Mutational analysis of a nanobody against SulA

Target, the cell division inhibitor SulA from Alkalimonas: MSSPQSRKQTSMNISNQPGLHYCLPSAEQQESRYLHELLQQQQHAKGWTLILAPETTSLKVLADMEVFQQSRTLLIHRKQIQDLAGTLKKAILAGTCSCIINFAELTDLQQTHELSLLAESCGCAVYCFTTNTSWCH

Starting nanobody, numbered sequentially along the chain: QVQLQESGGGLVQAGGSLRLSCAASGNTEDFPLMGWYRQAPGKEREFVAAISDRGTTDYADSVKGRFTISRDNAKNTVYLQMNSLKPEDTAVYYCASLFNDYWGQGTQVTVSS

Computed backbone of the complex, before any changes:
């Protein structure tokens, strides 16, 4: 028991299973704790963590985290994305990223299901951080 | 259309140094991760080093402390400084955009004893 995650009695249990994971409701404090916990889990992972399409507020939160500065992270801004589903497929298939933190909205249910299956088969955990709760129901 | 062109390979004595360059024809903002792989005859291609567009690096254990990857986004170029070269470092070195699946043609590095 030497993992940083074991140092607090946190209410957050973050699965590291491959596949798509949806973030909990968009409370800012919960998002910050979730991101911190995710990045701490990834410190010992072999792969890279991709941060896809973060909002400016999320970037400021990440910049203040020492664990983010020390992590093997990749950043793709929203303006660099022409095809969100395509970008996610490439990242999953490349095998370079074991973790994807996705802030972009996935609006196509069929594409989302296909991405979930792909992430499962390739051993990639995709965490969707979106403020649009309409599709999370 | 992205093209990657390696240069800087050659013959060098053990203990020597070489600096490889990889010029990309596109904007480096399109390459969140760039890296170097190598392949010796009869062996699988192996990871050497990677660098993100934010400057975070990763190295294979076999080269850590001897090789340094760096990147110049203004020139769309990634470098691999190879010091304390060993005969085991002999290989074709490939530059790769590890996320967009673009690869260069390779440059030969030969380290003589």
């Amino acid at each position: 028991m030497s993992s940083p995650q074991s140092r607090k009695q946190t209410s957050m249990n973050i699965s590291n299973q491959p596949g798509l994971h949806y973030c909990l409701p968009s409370a800012e404090q919960q998002e910050s704790r979730y991101l911190h916990e995710l990045l701490q889990q990834q410190q010992h992972a072999k792969g890279w963590t991709l941060i896809l399409a973060p909002e400016t507020t999320s970037l400021k939160v990440l910049a203040d985290m020492e664990v983010f500065q020390q992590s093997r992270t990749l950043l793709i801004h929203r303006k660099q994305i022409q095809d969100l589903a395509g970008t996610l497929k490439k990242a999953i298939l490349a095998g370079t990223c074991s973790c994807i933190i996705n802030f972009a909205e996935l609006t196509d249910l069929q594409q989302t299901h296909e991405l979930s299956l792909l992430a499962e088969s390739c051993g990639c955990a995709v965490y969707c951080f979106t403020t649009n709760t309409s599709w999370c129901h | 259309q992205v093209q990657l062109q390696e240069s800087g390979g050659g013959l060098v004595q053990a203990g020597g140094s070489l600096r490889l360059s990889c010029a990309a024809s596109g904007n480096t903002e399109d390459f969140p991760l760039m890296g170097w792989y190598r392949q010796a005859p009869g062996k699988e291609r192996e990871f050497v080093a990677a660098i993100s567009d934010r400057g975070t690096t990763d190295y294979a254990d076999s080269v850590k402390g001897r090789f340094t990857i760096s990147r110049d986004n203004a020139k769309n170029t990634v470098y691999l400084q190879m010091n304390s070269l060993k005969p085991e470092d002999t290989a074709v070195y490939y530059c790769a955009s590890l996320f967009n699946d673009y690869w260069g043609q390779g440059t030969q590095v030969t380290v003589s004893s």

All structures and binding effects described here are computed, and none has been measured.

1. S52Y, in CDR2, is predicted to destabilize the complex severely. Binder Ser52 rests against Trp48, on a strand of the target, whereas the tyrosine variant has no reliable binding pose. The phenol ring is probably too large for this space. The starting design remains the incumbent.

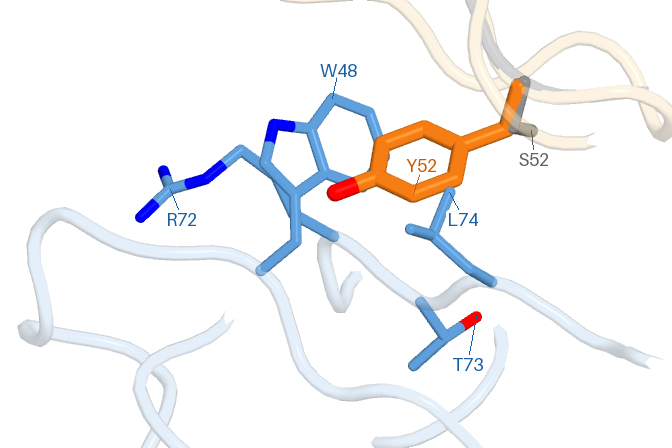
S52Y overlaid on the earlier pose near target Trp48 and Leu74, with the old side chain gray, the new one orange and target residues blue. Throughout, dashed lines are the polar contacts of just the one model drawn; the description keeps to bonds found in a majority of the models.

2. With L33W, in CDR1, the modelled interface deteriorates sharply. Binder Leu33 makes hydrophobic contact with target Trp48 and Leu74. Tryptophan is also hydrophobic, but its rigid indole may crowd these residues, and no convincing complex emerges. Leucine stays.

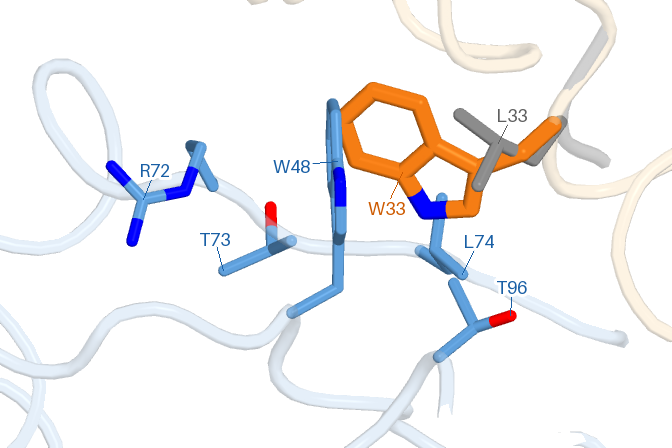
L33W overlaid on the earlier pose near target Trp48, Leu74 and Thr96.

3. S52T is predicted to be strongly destabilizing. Threonine keeps the serine hydroxyl and adds only a methyl group, yet the placement against target Trp48 becomes uncertain. Even a small branch near the backbone seems hard to accommodate, and the mutation is dropped.

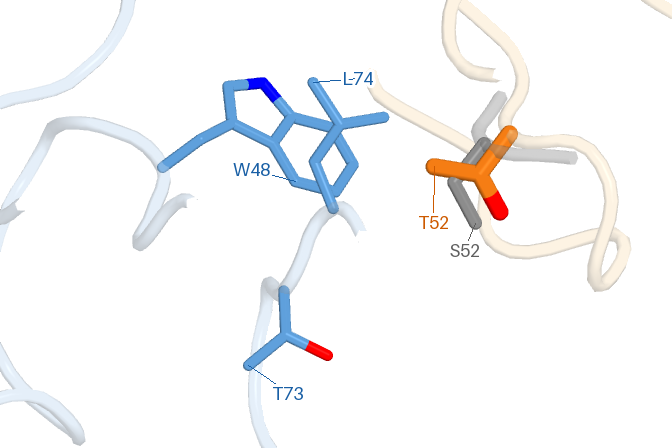
S52T beside target Trp48, Thr73 and Leu74.

4. S52V also causes a large deterioration of the modelled interface and is rejected. Valine might seem a good nonpolar partner for target Trp48, but it yields no dependable pose. It shares threonine's β-branched shape, which suggests a steric problem.

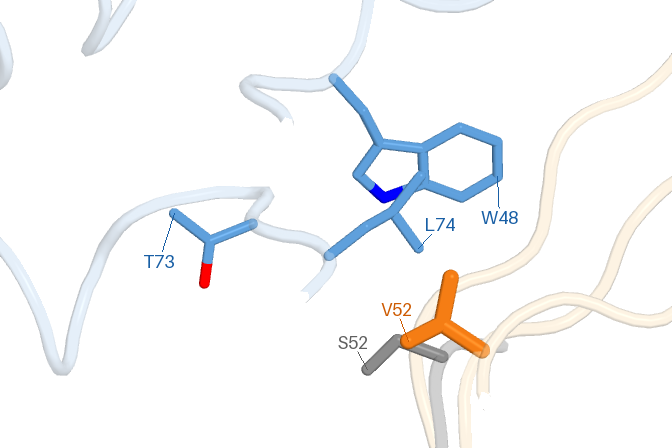
S52V beside target Trp48, Thr73 and Leu74.

5. L98T, in CDR3, improves the modelled interface and becomes the incumbent. Binder Leu98 only grazes target Ala94 and Thr96, and the smaller, more polar threonine only grazes Leu74 and Thr96. These faint contacts do not explain the gain.

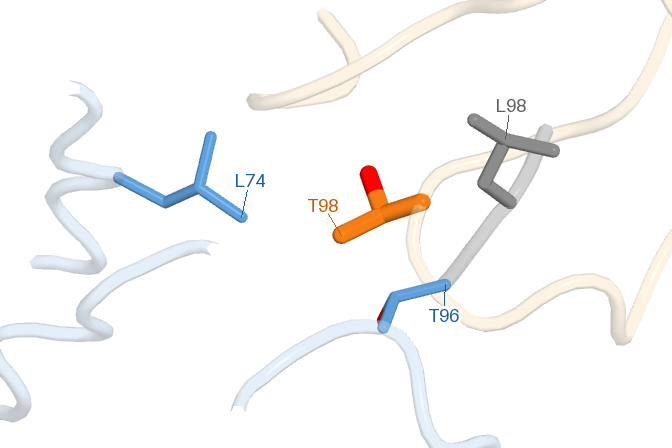
L98T near target Leu74 and Thr96.

6. D58N, in CDR2, is predicted to destabilize the complex greatly. Binder Asp58 lies against Arg72 in a target loop, and with asparagine the pose is no longer well defined. The two side chains are nearly the same size, so the lost negative charge is the likely cause. Aspartate is retained.

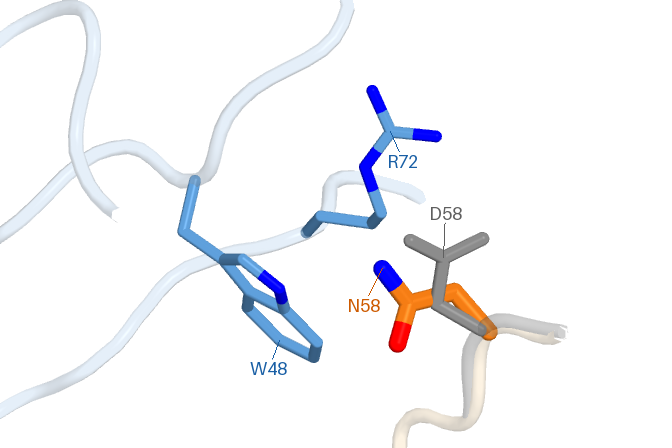
D58N overlaid on the earlier pose near target Trp48 and Arg72.

7. S52D/T56I/T98P, spanning CDR2 and CDR3, is predicted to stabilize the complex. Binder Asp52, which is short and has no β-branch, keeps serine's contact with target Trp48, adds a hydrogen bond to it and reaches Leu74. Ile56 covers Trp48 and Arg72 as threonine did, with more nonpolar surface, and Pro98 settles against Ala94 on a target helix.

Elsewhere, binder Leu33 gains target Thr96, and framework Tyr37 contacts Ala94 and hydrogen-bonds to its backbone. Binder Arg54 loses its contacts with target Phe68 and Thr73, and Asp58 its packing against Arg72. No mutation can be credited alone, and all three enter the incumbent.

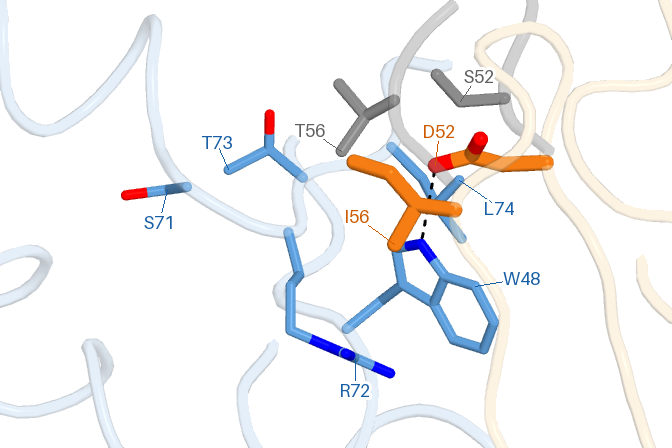
S52D and T56I beside target Trp48, Arg72 and Leu74.

8. D30N, in CDR1, leaves the modelled interface about as good as before. Asparagine lies against target Gln80, which aspartate only brushed. Possibly offsetting this, binder Pro32 loses target Leu74, Arg54 loses a hydrogen bond to the Thr73 backbone, and Asp61 loses a salt bridge with Lys46. The incumbent stands.

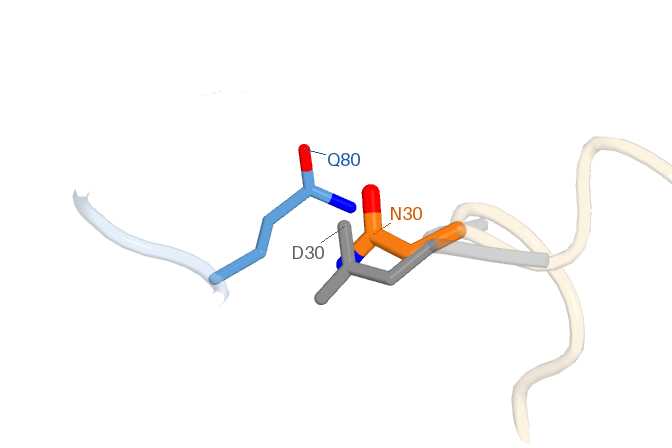
D30N beside target Gln80.

9. With A50L/D58W/Y59Q, all in CDR2, the modelled interface deteriorates severely. In the incumbent, binder Ala50 touches target Trp48, Asp58 pairs with Arg72 and hydrogen-bonds to the Gly47 backbone, and the Tyr59 backbone bonds to Lys46. The variant has no credible pose and is discarded. Removing the acid could suffice, given variant 6, though added bulk near Trp48 may contribute.

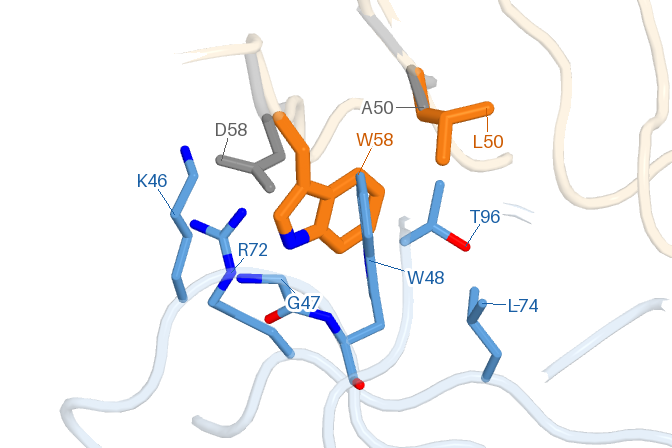
A50L and D58W overlaid on the earlier pose near target Lys46, Trp48 and Arg72.

10. D30E/Y59H/F99W, with a mutation in each CDR, is predicted to destabilize the complex substantially. Binder Phe99 occupies a largely hydrophobic patch formed by target Leu50, Leu74, Ile76, Ala91, Ala94 and Cys97. Tryptophan gives up Ala94 but adds Trp48 and a hydrogen bond to Thr96. His59 lacks the backbone bond to target Lys46, and Glu30, like aspartate, hardly reaches Gln80. The lost bond or a poorer fit of the indole could be responsible, and none of the three is kept.

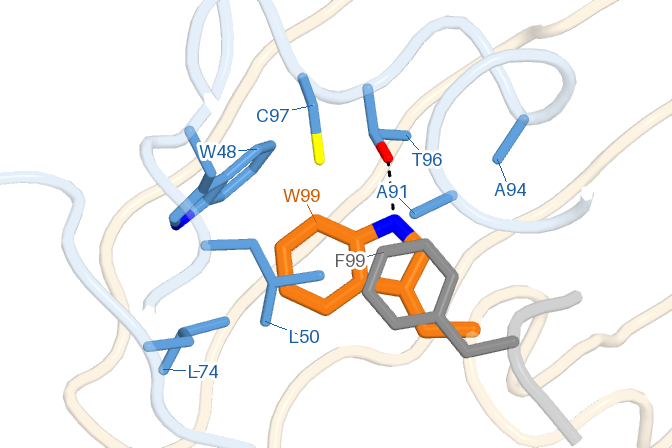
F99W among target Trp48, Leu50, Leu74, Ala91 and Thr96.

11. N100F, in CDR3, improves the modelled interface. Binder Asn100 has no persistent partner, whereas phenylalanine lies against target Ile76 and Gln80, plausibly extending the hydrophobic contact made by neighboring Phe99. The binder's Asp30 backbone also gains a hydrogen bond to Gln80, while Arg54 loses its bond to the target's Thr73 backbone. This variant becomes the incumbent.

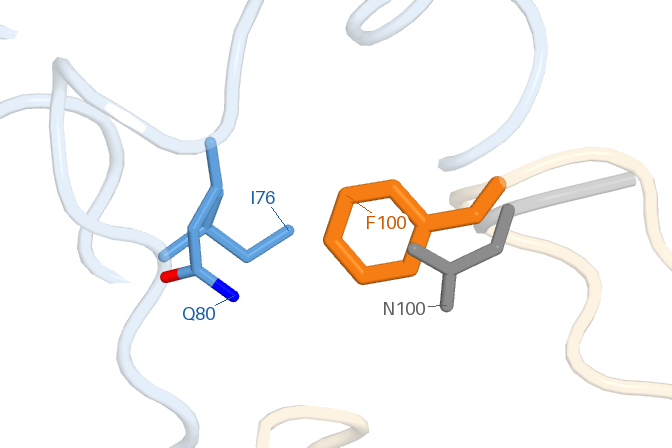
N100F beside target Ile76 and Gln80.

12. L33V/I51T/F99W is predicted to destabilize the complex and is not adopted. The shorter Val33 retains target Trp48 but loses Leu74 and Thr96, while CDR2 position 51 remains marginal to Trp48. Trp99 again gives up target Ala94 and gains Trp48 and Thr96, here with Leu50 as well. Binder Pro32 and Asp52 also leave Leu74, and the Asp30 bond to Gln80 disappears, although Arg54 recovers its bond to Thr73. Thinner coverage of Leu74 is one plausible explanation.

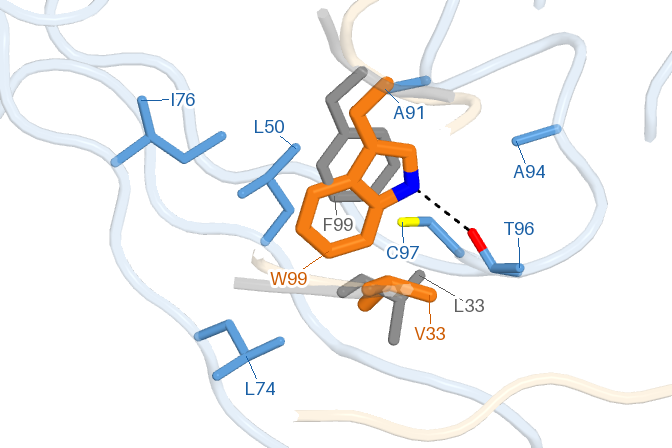
F99W and L33V near target Leu74, Ile76, Ala94 and Thr96.

13. D30N, now in the Phe100 background, has essentially no effect on predicted stability. Both residues hydrogen-bond to target Gln80 through their backbone, which may be why the side-chain charge matters little. Asp30 stays.

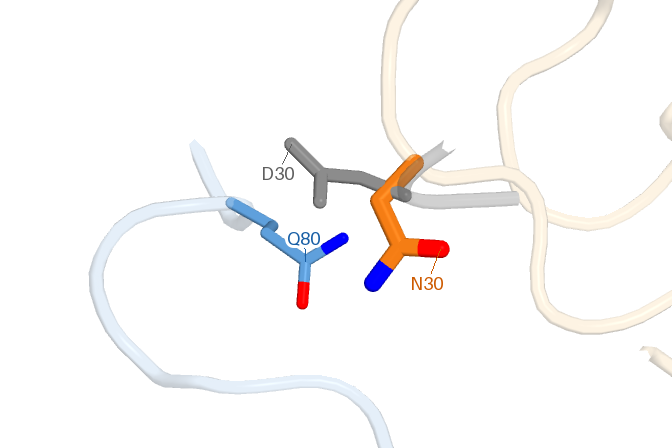
D30N next to target Gln80.

14. The modelled interface deteriorates markedly with A50G/D52S/F100S. Gly50 lacks the methyl that met target Trp48, Ser52 keeps only its packing on Trp48, and Ser100 reaches neither Ile76 nor Gln80. Binder Tyr37 also releases target Ala94. Glu29 replaces Asp30 as the backbone partner of Gln80, and Arg54 engages target Phe68, but these gains apparently cannot make up for three smaller side chains. The incumbent is unchanged.

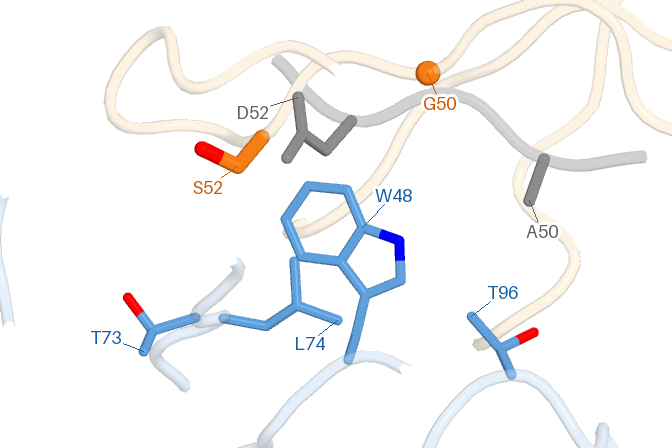
D52S and A50G near target Trp48 and Leu74.

15. D52T is predicted to destabilize the complex severely and is rejected. Binder Asp52 hydrogen-bonds to target Trp48 and touches Leu74, while threonine again leaves the pose unresolved. Its failure in two backgrounds supports the inference that this site disfavors β-branching.

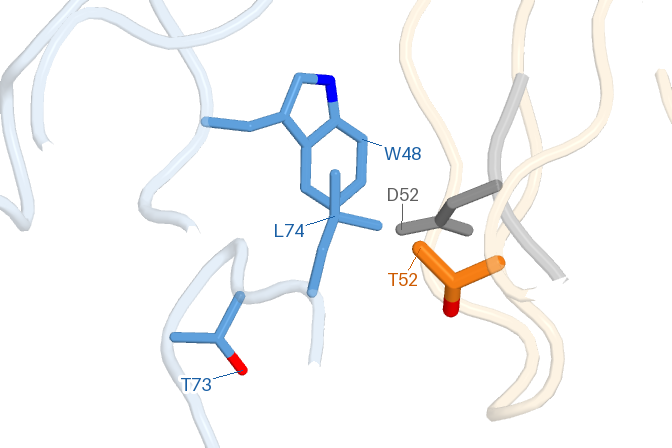
D52T beside target Trp48, Thr73 and Leu74.

16. P32W/I51P/F99W brings a large deterioration of the modelled interface. Binder Pro32 in CDR1 and Phe99 both contact target Leu74, and Ile51 skims Trp48. The variant has no trustworthy pose. Two indoles may overcrowd the Leu74 surface, or proline may distort the start of CDR2, but the effects cannot be separated. None is carried forward.

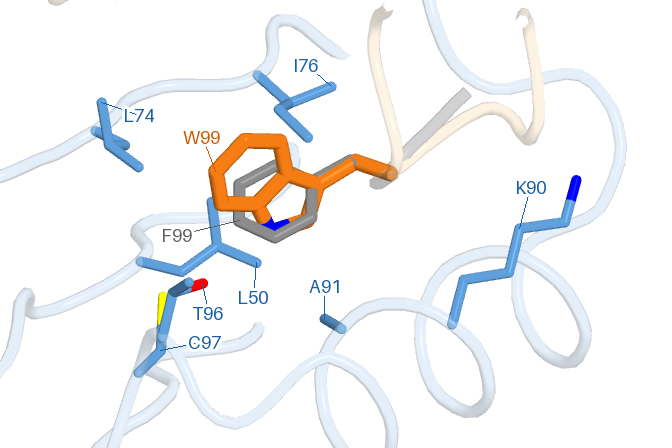
F99W near target Leu50, Leu74, Ile76 and Ala91.

17. D30S/T57Q/F99A is predicted to be highly destabilizing and is set aside. Ala99 makes only glancing contact with the target patch that phenylalanine filled, and loses Ile76 entirely. Ser30 and CDR2 Gln57 lack their predecessors' backbone hydrogen bonds to target Gln80 and Arg72, respectively. Binder Leu33 also loses target Thr96 and Tyr37 loses Ala94, though Arg54 regains Thr73. The vacated patch probably contributes much of the loss, but F99A is not tested alone.

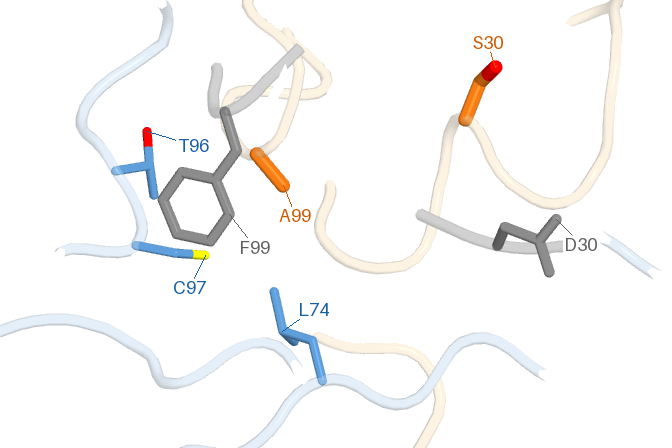
F99A and D30S with the earlier binder overlaid on the new pose, near target Leu74, Thr96 and Cys97.

The best design is variant 11, which differs from the start by S52D/T56I/L98P/N100F. Its modelled interface is greatly improved and is predicted with confidence.

Final sequence: QVQLQESGGGLVQAGGSLRLSCAASGNTEDFPLMGWYRQAPGKEREFVAAIDDRGITDYADSVKGRFTISRDNAKNTVYLQMNSLKPEDTAVYYCASPFFDYWGQGTQVTVSS

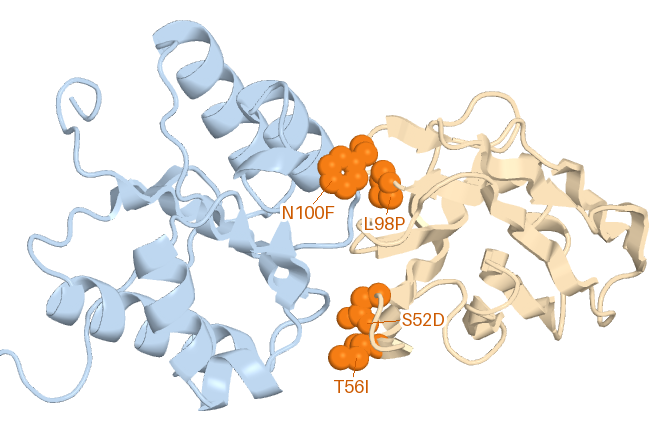
The final complex, with the target pale blue, the binder pale orange and side chains that differ from the start as orange spheres.

The predictions favor a binder that closely surrounds target Trp48 and Leu74 with small or medium side chains: Pro32, Leu33, Ala50, Asp52 and Ile56. Position 52 is especially selective, accepting serine or hydrogen-bonding aspartate but not threonine, valine or tyrosine. In CDR3, they favor phenylalanine at 99 for the hydrophobic patch around target Ile76 and Ala91, and another at 100 for Ile76 and Gln80. Binder Pro98 and Tyr37 cover the adjacent target Ala94.

At the basic edge of the site, the predictions favor an acid at binder position 58, which pairs with target Lys46 in the final model and with Arg72 in an earlier one. Backbone hydrogen bonds from binder Thr57, Tyr59 and Asp30 complete the rim, and position 30 accepts asparagine equally well. The predictions argue against neutralizing Asp58 or placing tryptophan at 33. They also disfavor tryptophan or alanine at 99, although those mutations appear only in combination with others.